# Side-chain recognition at a Legionella DUF190 surface

How does a small protein cover exposed hydrophobic groups while satisfying the acids and backbone groups between them? This site on a DUF190 domain-containing protein from Legionella mixes all three: its loops set leucines and a phenylalanine among carboxylates, and a nearby helix offers both nonpolar and polar side chains.

Target sequence: MQVKVTRVYLSEESPLLPELFNYLHDQKIKGATIYRGVKGFGLSGKTRESSLLDLHFDLPMVLEFFDEPKRVDEVIAHFKDKLEKGRILQWLAEVS

Starting minibinder, 64 residues: GEVNGVVHVIVWHGGRLYQAKAYVDIDFNILKIEYAPDADPEVRRLEEEALRRKIARAKAEKAQ

Backbone model:
Amino acid sequence: MQVKVTRVYLSEESPLLPELFNYLHDQKIKGATIYRGVKGFGLSGKTRESSLLDLHFDLPMVLEFFDEPKRVDEVIAHFKDKLEKGRILQWLAEVS
Amino acid sequence: GEVNGVVHVIVWHGGRLYQAKAYVDIDFNILKIEYAPDADPEVRRLEEEALRRKIARAKAEKAQ
């Protein structure tokens, strides 16, 4: 079975993290996993408030999910106004 | 007191993911907790527990 795998790169502080995960669960997407990163670089996803503070606790997060390409494209369309350009990685894969 | 950090946690409970945050001072004391809007008392307890564990771990790591 061909699927489109999607990774959304977020900060632990992002409200999109629970919003997207709960939506995926509600839509019965074939699979989804949240990975907690040890360290990352590139776009931080930090808010202006958190970047001004002395202490930093929040880690990079990756929300990975997969389903048929049409279903994945519908999810992306649903969240397009909240998804940041350059924070999404996608590829086609086979699941058995 | 003065806010020196903001800590976020996620909690899975009852088929739903919740997010909470705590404001901490320079000594890692919690100044305020903002629970997930839809959290019932059980979720709030789990969120507070998760926040305290994360803060305690960060404090221990900084002390090294």
């Amino acid at each position: 079975m061909q699927v489109k795998v999607t990774r959304v790169y977020l900060s632990e502080e992002s409200p999109l993290l629970p919003e997207l995960f709960n939506y995926l669960h509600d839509q019965k997407i074939k699979g989804a996993t949240i990975y907690r990163g040890v360290k990352g670089f590139g776009l931080s996803g930090k808010t202006r408030e958190s970047s001004l503070l002395d202490l930093h606790f929040d880690l990079p997060m990756v929300l990975e999910f997969f389903d048929e390409p049409k279903r994945v494209d519908e999810v992306i369309a649903h969240f397009k106004d909240k998804l940041e350009k350059g924070r999404i990685l996608q590829w086609l894969a086979e699941v058995s | 007191g003065e806010v020196n950090g903001v800590v976020h946690v996620i909690v899975w409970h009852g088929g739903r993911l919740y997010q909470a945050k705590a404001y901490v001072d320079i000594d890692f004391n919690i100044l305020k907790i903002e629970y997930a809007p839809d959290a019932d008392p059980e979720v709030r307890r789990l969120e507070e527990e998760a926040l305290r564990r994360k803060i305690a771990r960060a404090k221990a790591e900084k002390a090294q």

Every structure and binding outcome described here is a computed prediction, with no affinity measurement behind it.

At the start, the binder's first strand runs from target L53, D54 and L55, past F57 and D58, to F21 and H25 on the target helix. Its second strand also meets that helix, while its own helix lies against target F57. Each round is compared with the parent sequence, the best design up to that point.

Round 1. The substitution V7->A, in the binder's first strand, is expected to help. Alanine rests against target F57 as valine does, and binder K54 gains a hydrogen bond to the backbone of that phenylalanine. The smaller side chain may let the target loop settle closer. A7 enters the parent sequence.

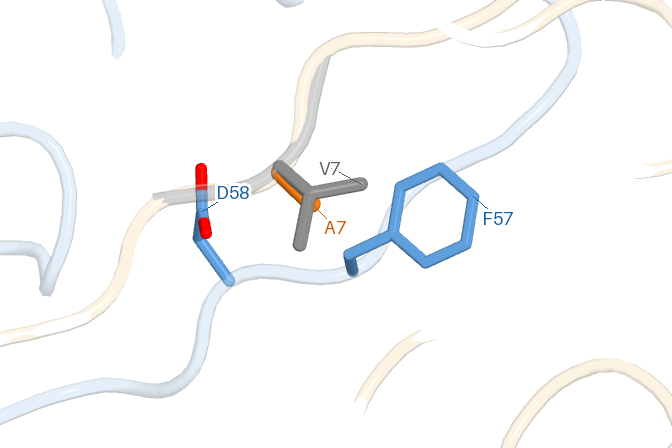
V7->A beside target F57 and D58, with the old side chain gray, the new one orange and target residues blue. Each close-up shows one of several predicted models, with close polar atoms joined by dashes; the description keeps to bonds found in a majority of the models.

Round 2. Together, A7->E and I10->V are strongly disfavored by the calculation, and no reliable complex emerges. In the parent, these first-strand residues cover nonpolar surface: A7 meets target F57, and I10 meets target L17 and I34. A carboxylate near target F57 and D58 could be costly, as could the shorter reach of valine, but the effects cannot be separated.

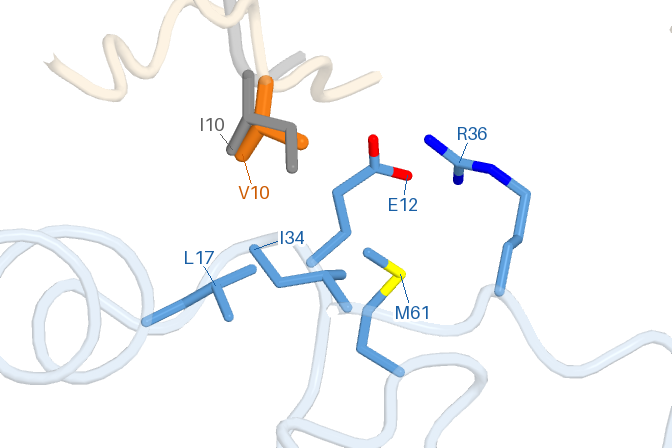
I10->V with target E12, L17, I34, R36 and M61.

Round 3. L17->Q, in the binder's second strand, is expected to hurt greatly. The leucine lies against target P18 and F21, with a backbone hydrogen bond to target N22, whereas the variant cannot be placed with confidence. A polar amide is probably a poor partner for the proline and phenyl rings.

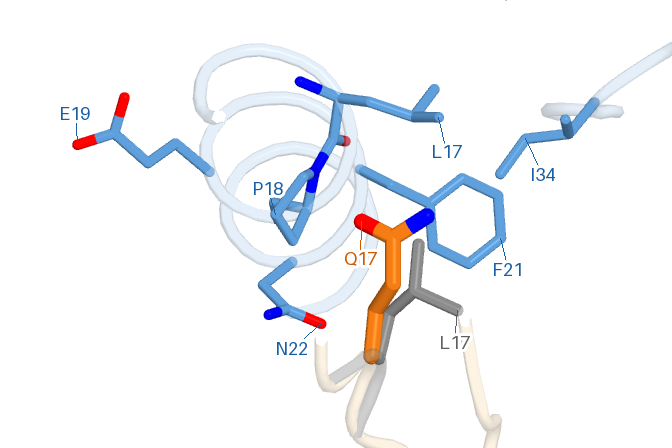
Binder L17->Q laid onto the parent's pose, near target P18, F21 and N22.

Round 4. The calculation disfavors Q19->R, also in the second strand. Glutamine hydrogen-bonds to the backbone of target E12 and S14 and touches P18. Arginine bonds to the backbone of target E13 instead and lies along S14, P15 and P18. The broader contact apparently does not repay the loss of an amide that fits the loop.

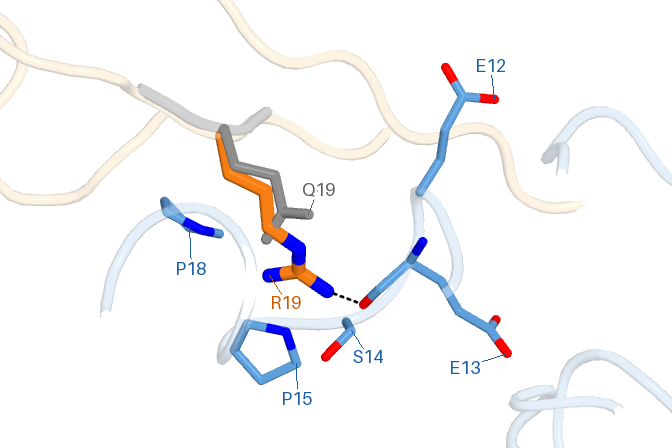
Q19->R with target E12, E13, S14, P15 and P18.

Round 5. Pairing the reversion A7->V with A58->I, in the binder helix, is expected to hurt considerably. Both larger residues still touch target F57, but binder N4 loses its hydrogen bonds to target D54 and L55. Added bulk around the phenylalanine may displace the loop, breaking contacts away from the substitutions themselves.

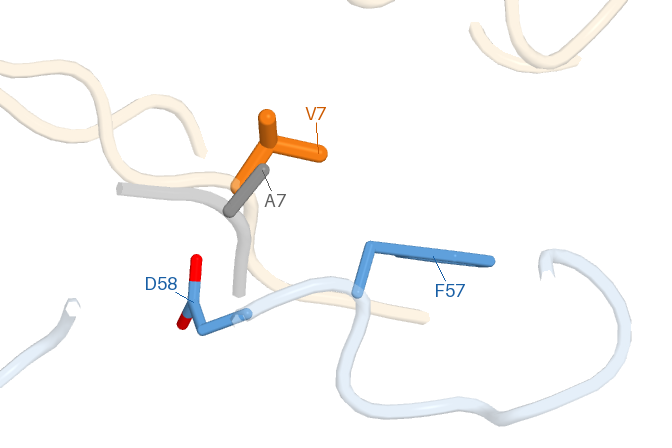
A7->V beside target F57 and D58.

Round 6. K54->L, in the binder helix, is heavily disfavored. Lysine forms salt bridges with target E12 and D58, and both touches F57 and bonds to its backbone. With leucine, the binding mode becomes uncertain. Leucine can imitate only the hydrocarbon part of lysine, so the charged tip seems valuable despite the like charge of target R36 nearby.

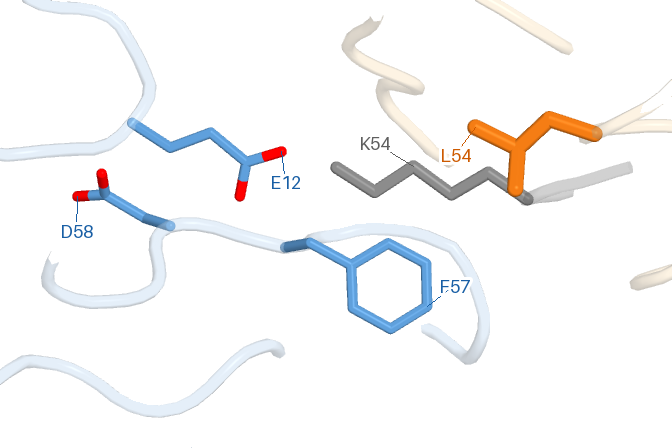
K54->L with target E12, F57 and D58.

Round 7. Q19->E combined with the loop substitution I26->L is expected to hurt badly. The parent's Q19 bonds to the backbone of target E12 and S14, and its I26 rests on target L55; the variant has no dependable docked structure. Glutamate lacks the amide's hydrogen-bond donor and brings negative charge toward an acidic loop. That is a plausible cause, although the leucine may contribute.

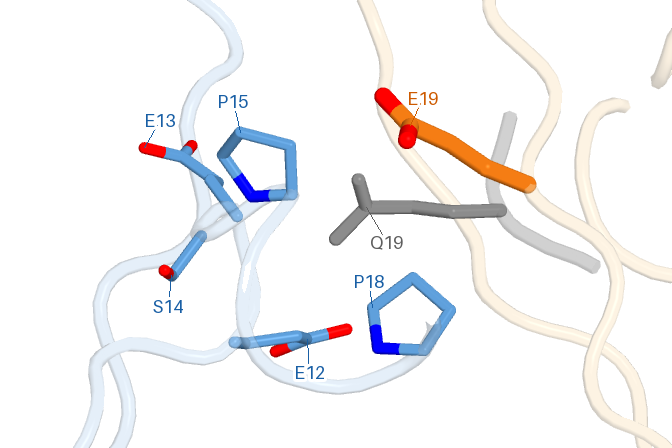
Q19->E near target E12, E13, S14 and P18.

Round 8. The calculation strongly disfavors A7->V with Q19->G, and settles on no convincing complex. Valine undoes the earlier gain beside target F57, while glycine removes the side chain that reaches target E12, S14 and P18. Glycine may also loosen the strand. The share due to each substitution is unresolved.

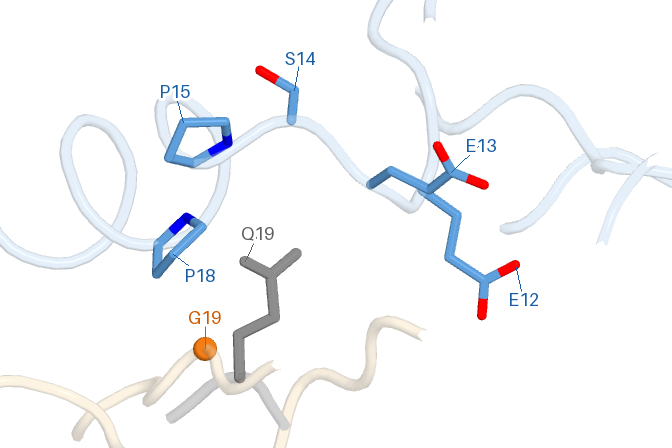
Q19->G near target E12, S14, P15 and P18.

Round 9. A7->F is expected to hurt severely. Alanine sits against target F57, but the new ring only grazes target D58. Binder V24 also loses contact with F57, and binder N4 no longer hydrogen-bonds to target D54. An aromatic neighbor might seem to invite stacking, yet this result and the preference for alanine over valine suggest there is little room.

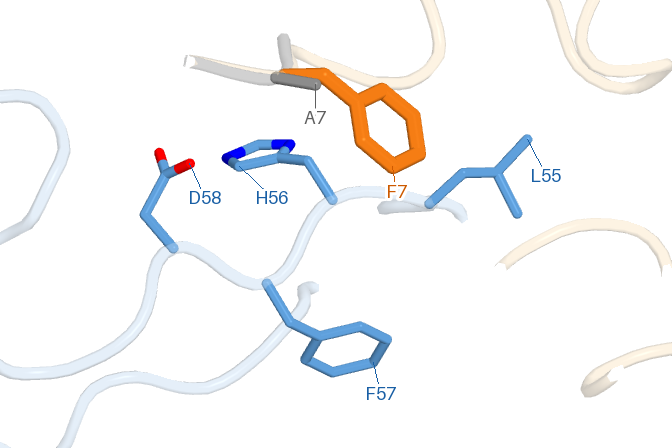
A7->F with target L55, H56, F57 and D58.

Round 10. R16->P in the second strand and K62->M in the helix are sharply disfavored as a pair. In the parent, R16 contacts target N22 and K62 scarcely reaches target L55; the variant's placement is unreliable. Proline lacks a backbone NH and could distort the strand just before binder L17, though neither substitution is tested alone.

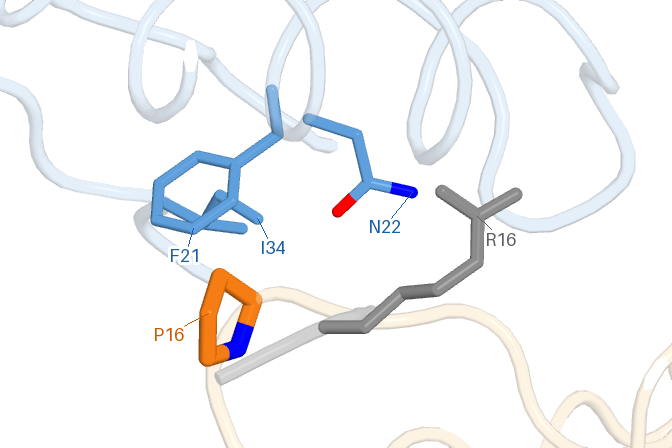
R16->P laid onto the parent's pose, with target F21, N22 and I34.

Round 11. G5->L and W12->M, both in the first strand, are expected to hurt substantially. Glycine skims target L53, L55 and F57, while leucine finds no stable partner. Methionine keeps tryptophan's contact with target F21 but not H25, and binder N4 loses its hydrogen bonds to the target loop. Binder R16 gains a salt bridge to target D26, and binder L17 reaches target L17 and I34, but these additions seem insufficient to compensate.

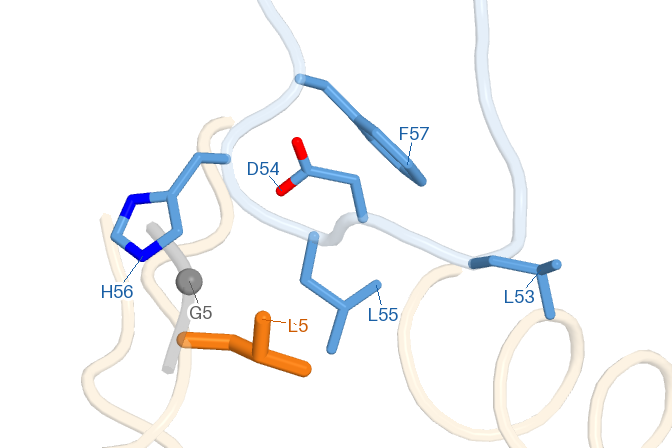
G5->L beside the target loop from L53 to F57.

Round 12. G5->A with K54->R is strongly disfavored by the calculation. Alanine makes fuller contact than glycine with target L55 and F57, yet the hydrogen bonds of binder N4 disappear again. Arginine retains lysine's interactions with target E12 and F57 but drops the salt bridge to D58. Either loss could matter; even conservative substitutions can alter polar geometry.

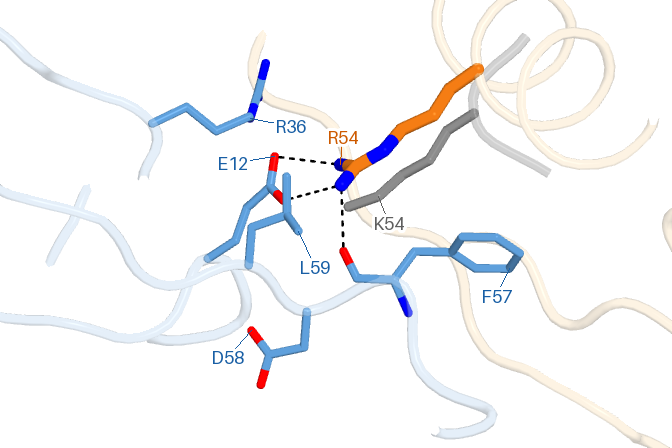
K54->R with target E12, R36, F57 and D58.

Round 13. The adjacent substitutions N4->R and G5->R are expected to hurt a great deal. Asparagine hydrogen-bonds to target D54 and L55, whereas R4 merely brushes target L53. Binder R5 now lies on target L55 and F57, but binder V6 and I26 lose target L53 and L55, respectively. The long side chains appear to disrupt the pairing of strand and loop.

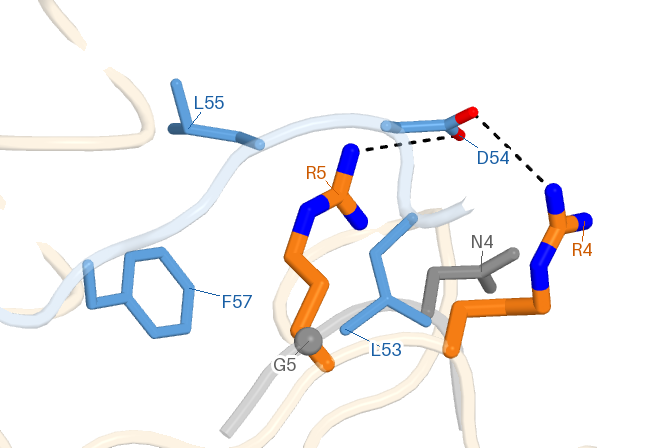
N4->R and G5->R with target L53, D54, L55 and F57.

Round 14. I26->T is expected to make little difference, and the parent sequence is retained. Threonine has only marginal contact with target L55, which isoleucine packs against. Binder N4 loses its side-chain hydrogen bond to target D54 but keeps its backbone pairing. Neither that side-chain bond nor close packing at binder position 26 appears essential.

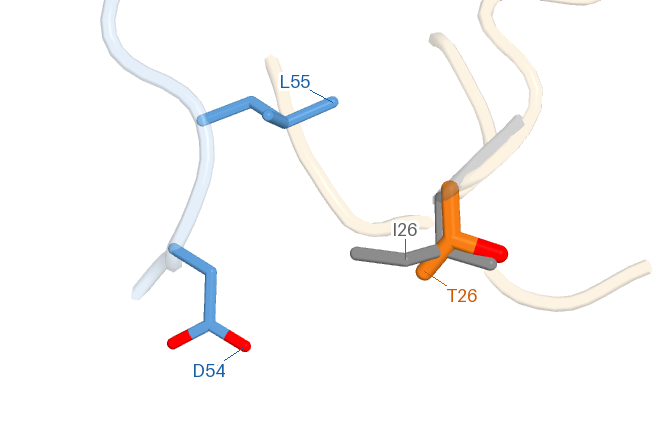
I26->T beside target D54 and L55.

Round 15. V6->I and I10->L, in the first strand, are favored by the calculation. Binder I6 keeps valine's contact with target L53, and binder L10 stays on target L17 while giving up I34. A better hydrophobic fit is possible, but the contacts do not explain the gain or show which substitution supplies it. Both join A7 in the parent sequence.

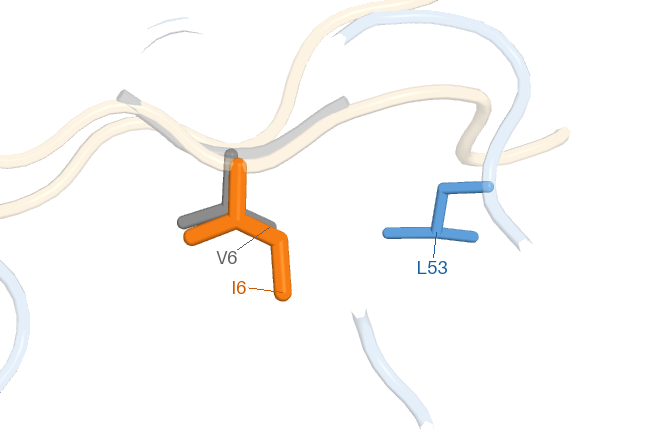
V6->I beside target L53.

Round 16. N4->M together with L17->H is expected to hurt markedly. Methionine preserves the backbone pairing with target D54 and L55, though not the side-chain bond to D54. Histidine keeps leucine's contacts with target P18, F21 and N22. Such modest changes hardly explain the result; burying a polar imidazole against nonpolar rings is one possible cost.

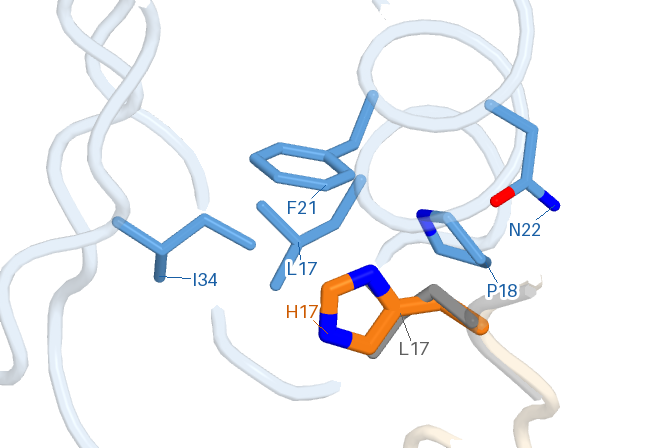
Binder L17->H with target L17, P18, F21, N22 and I34.

Round 17. The calculation heavily disfavors L10->V with Q19->R. Valine only just reaches target L17, where leucine is well seated. Arginine again trades the backbone bonds to target E12 and S14 for bonding to E13, and binder K54 loses its bond to the backbone of target F57. Q19->R is already unfavorable alone, and the shorter valine may add to the penalty.

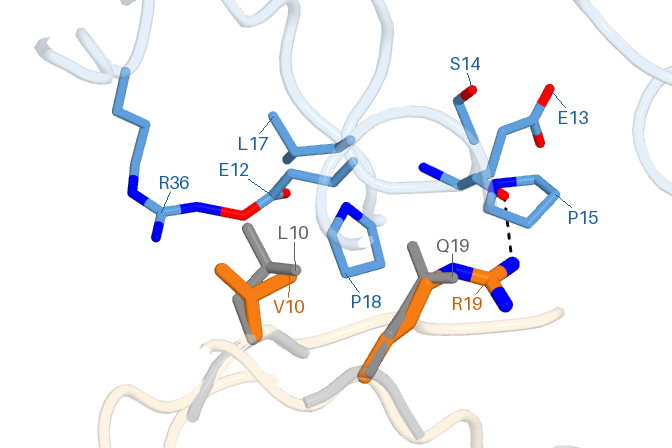
L10->V and Q19->R with target E12, E13, S14, L17, P18 and R36.

Round 18. Binder L17->E is expected to hurt greatly. The contacts with target P18, F21 and N22 vanish, and glutamate instead forms a salt bridge with target R48 in a different pose. Binder K54 also loses its salt bridge to target D58. As with glutamine, the likely difficulty is a polar group facing a hydrophobic patch.

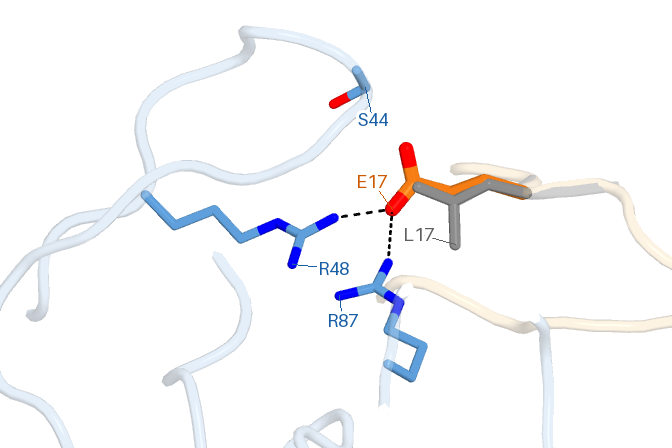
L17->E with the parent binder laid onto the new pose, near target S44, R48 and R87.

The best design overall comes from round 15 and carries V6->I, V7->A and I10->L. The calculation strongly favors it over the starting design, and its interface is predicted with confidence.

Final sequence: GEVNGIAHVLVWHGGRLYQAKAYVDIDFNILKIEYAPDADPEVRRLEEEALRRKIARAKAEKAQ

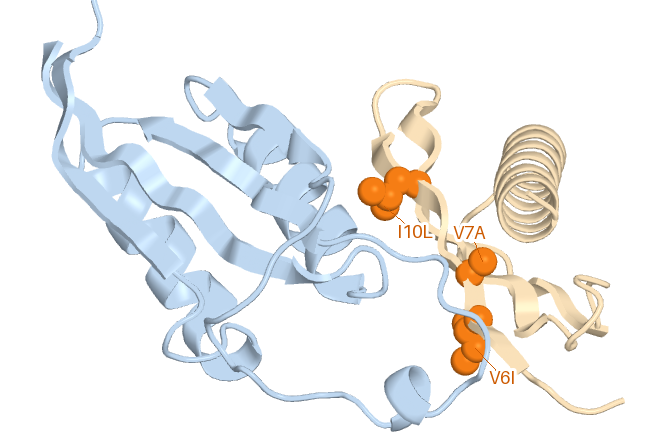
The whole final complex, with the target pale blue, the binder pale orange and side chains that differ from the start as orange spheres.

For this target, the predictions favor a close but uncrowded nonpolar surround for F57, supplied by binder A7, V24, F28, K54, I55 and A58. Alanine is preferred to valine or phenylalanine at binder position 7. Every variant that enlarges G5 or A58 fares much worse, although each also carries another substitution. Small residues here seem to preserve the backbone pairing of binder N4 with target D54 and L55.

Elsewhere, the predictions favor aliphatic side chains on hydrophobic patches: binder I6 on target L53 together with binder L10 on target L17, and binder L17 on target P18 and F21. Binder W12 extends the cover to target F21 and H25, while binder position 26 tolerates threonine. The preferred polar partners are lysine at binder position 54, bridging target E12 and D58, and glutamine at position 19, bonding to the target backbone. Binder H8 also bonds to target D58, but is never varied.

The calculation argues against polar or charged groups at binder position 17, bulk beside target F57, and replacement of binder K54 or Q19. It also counsels against judging a substitution by its new contacts alone, since these often come at the expense of existing hydrogen bonds.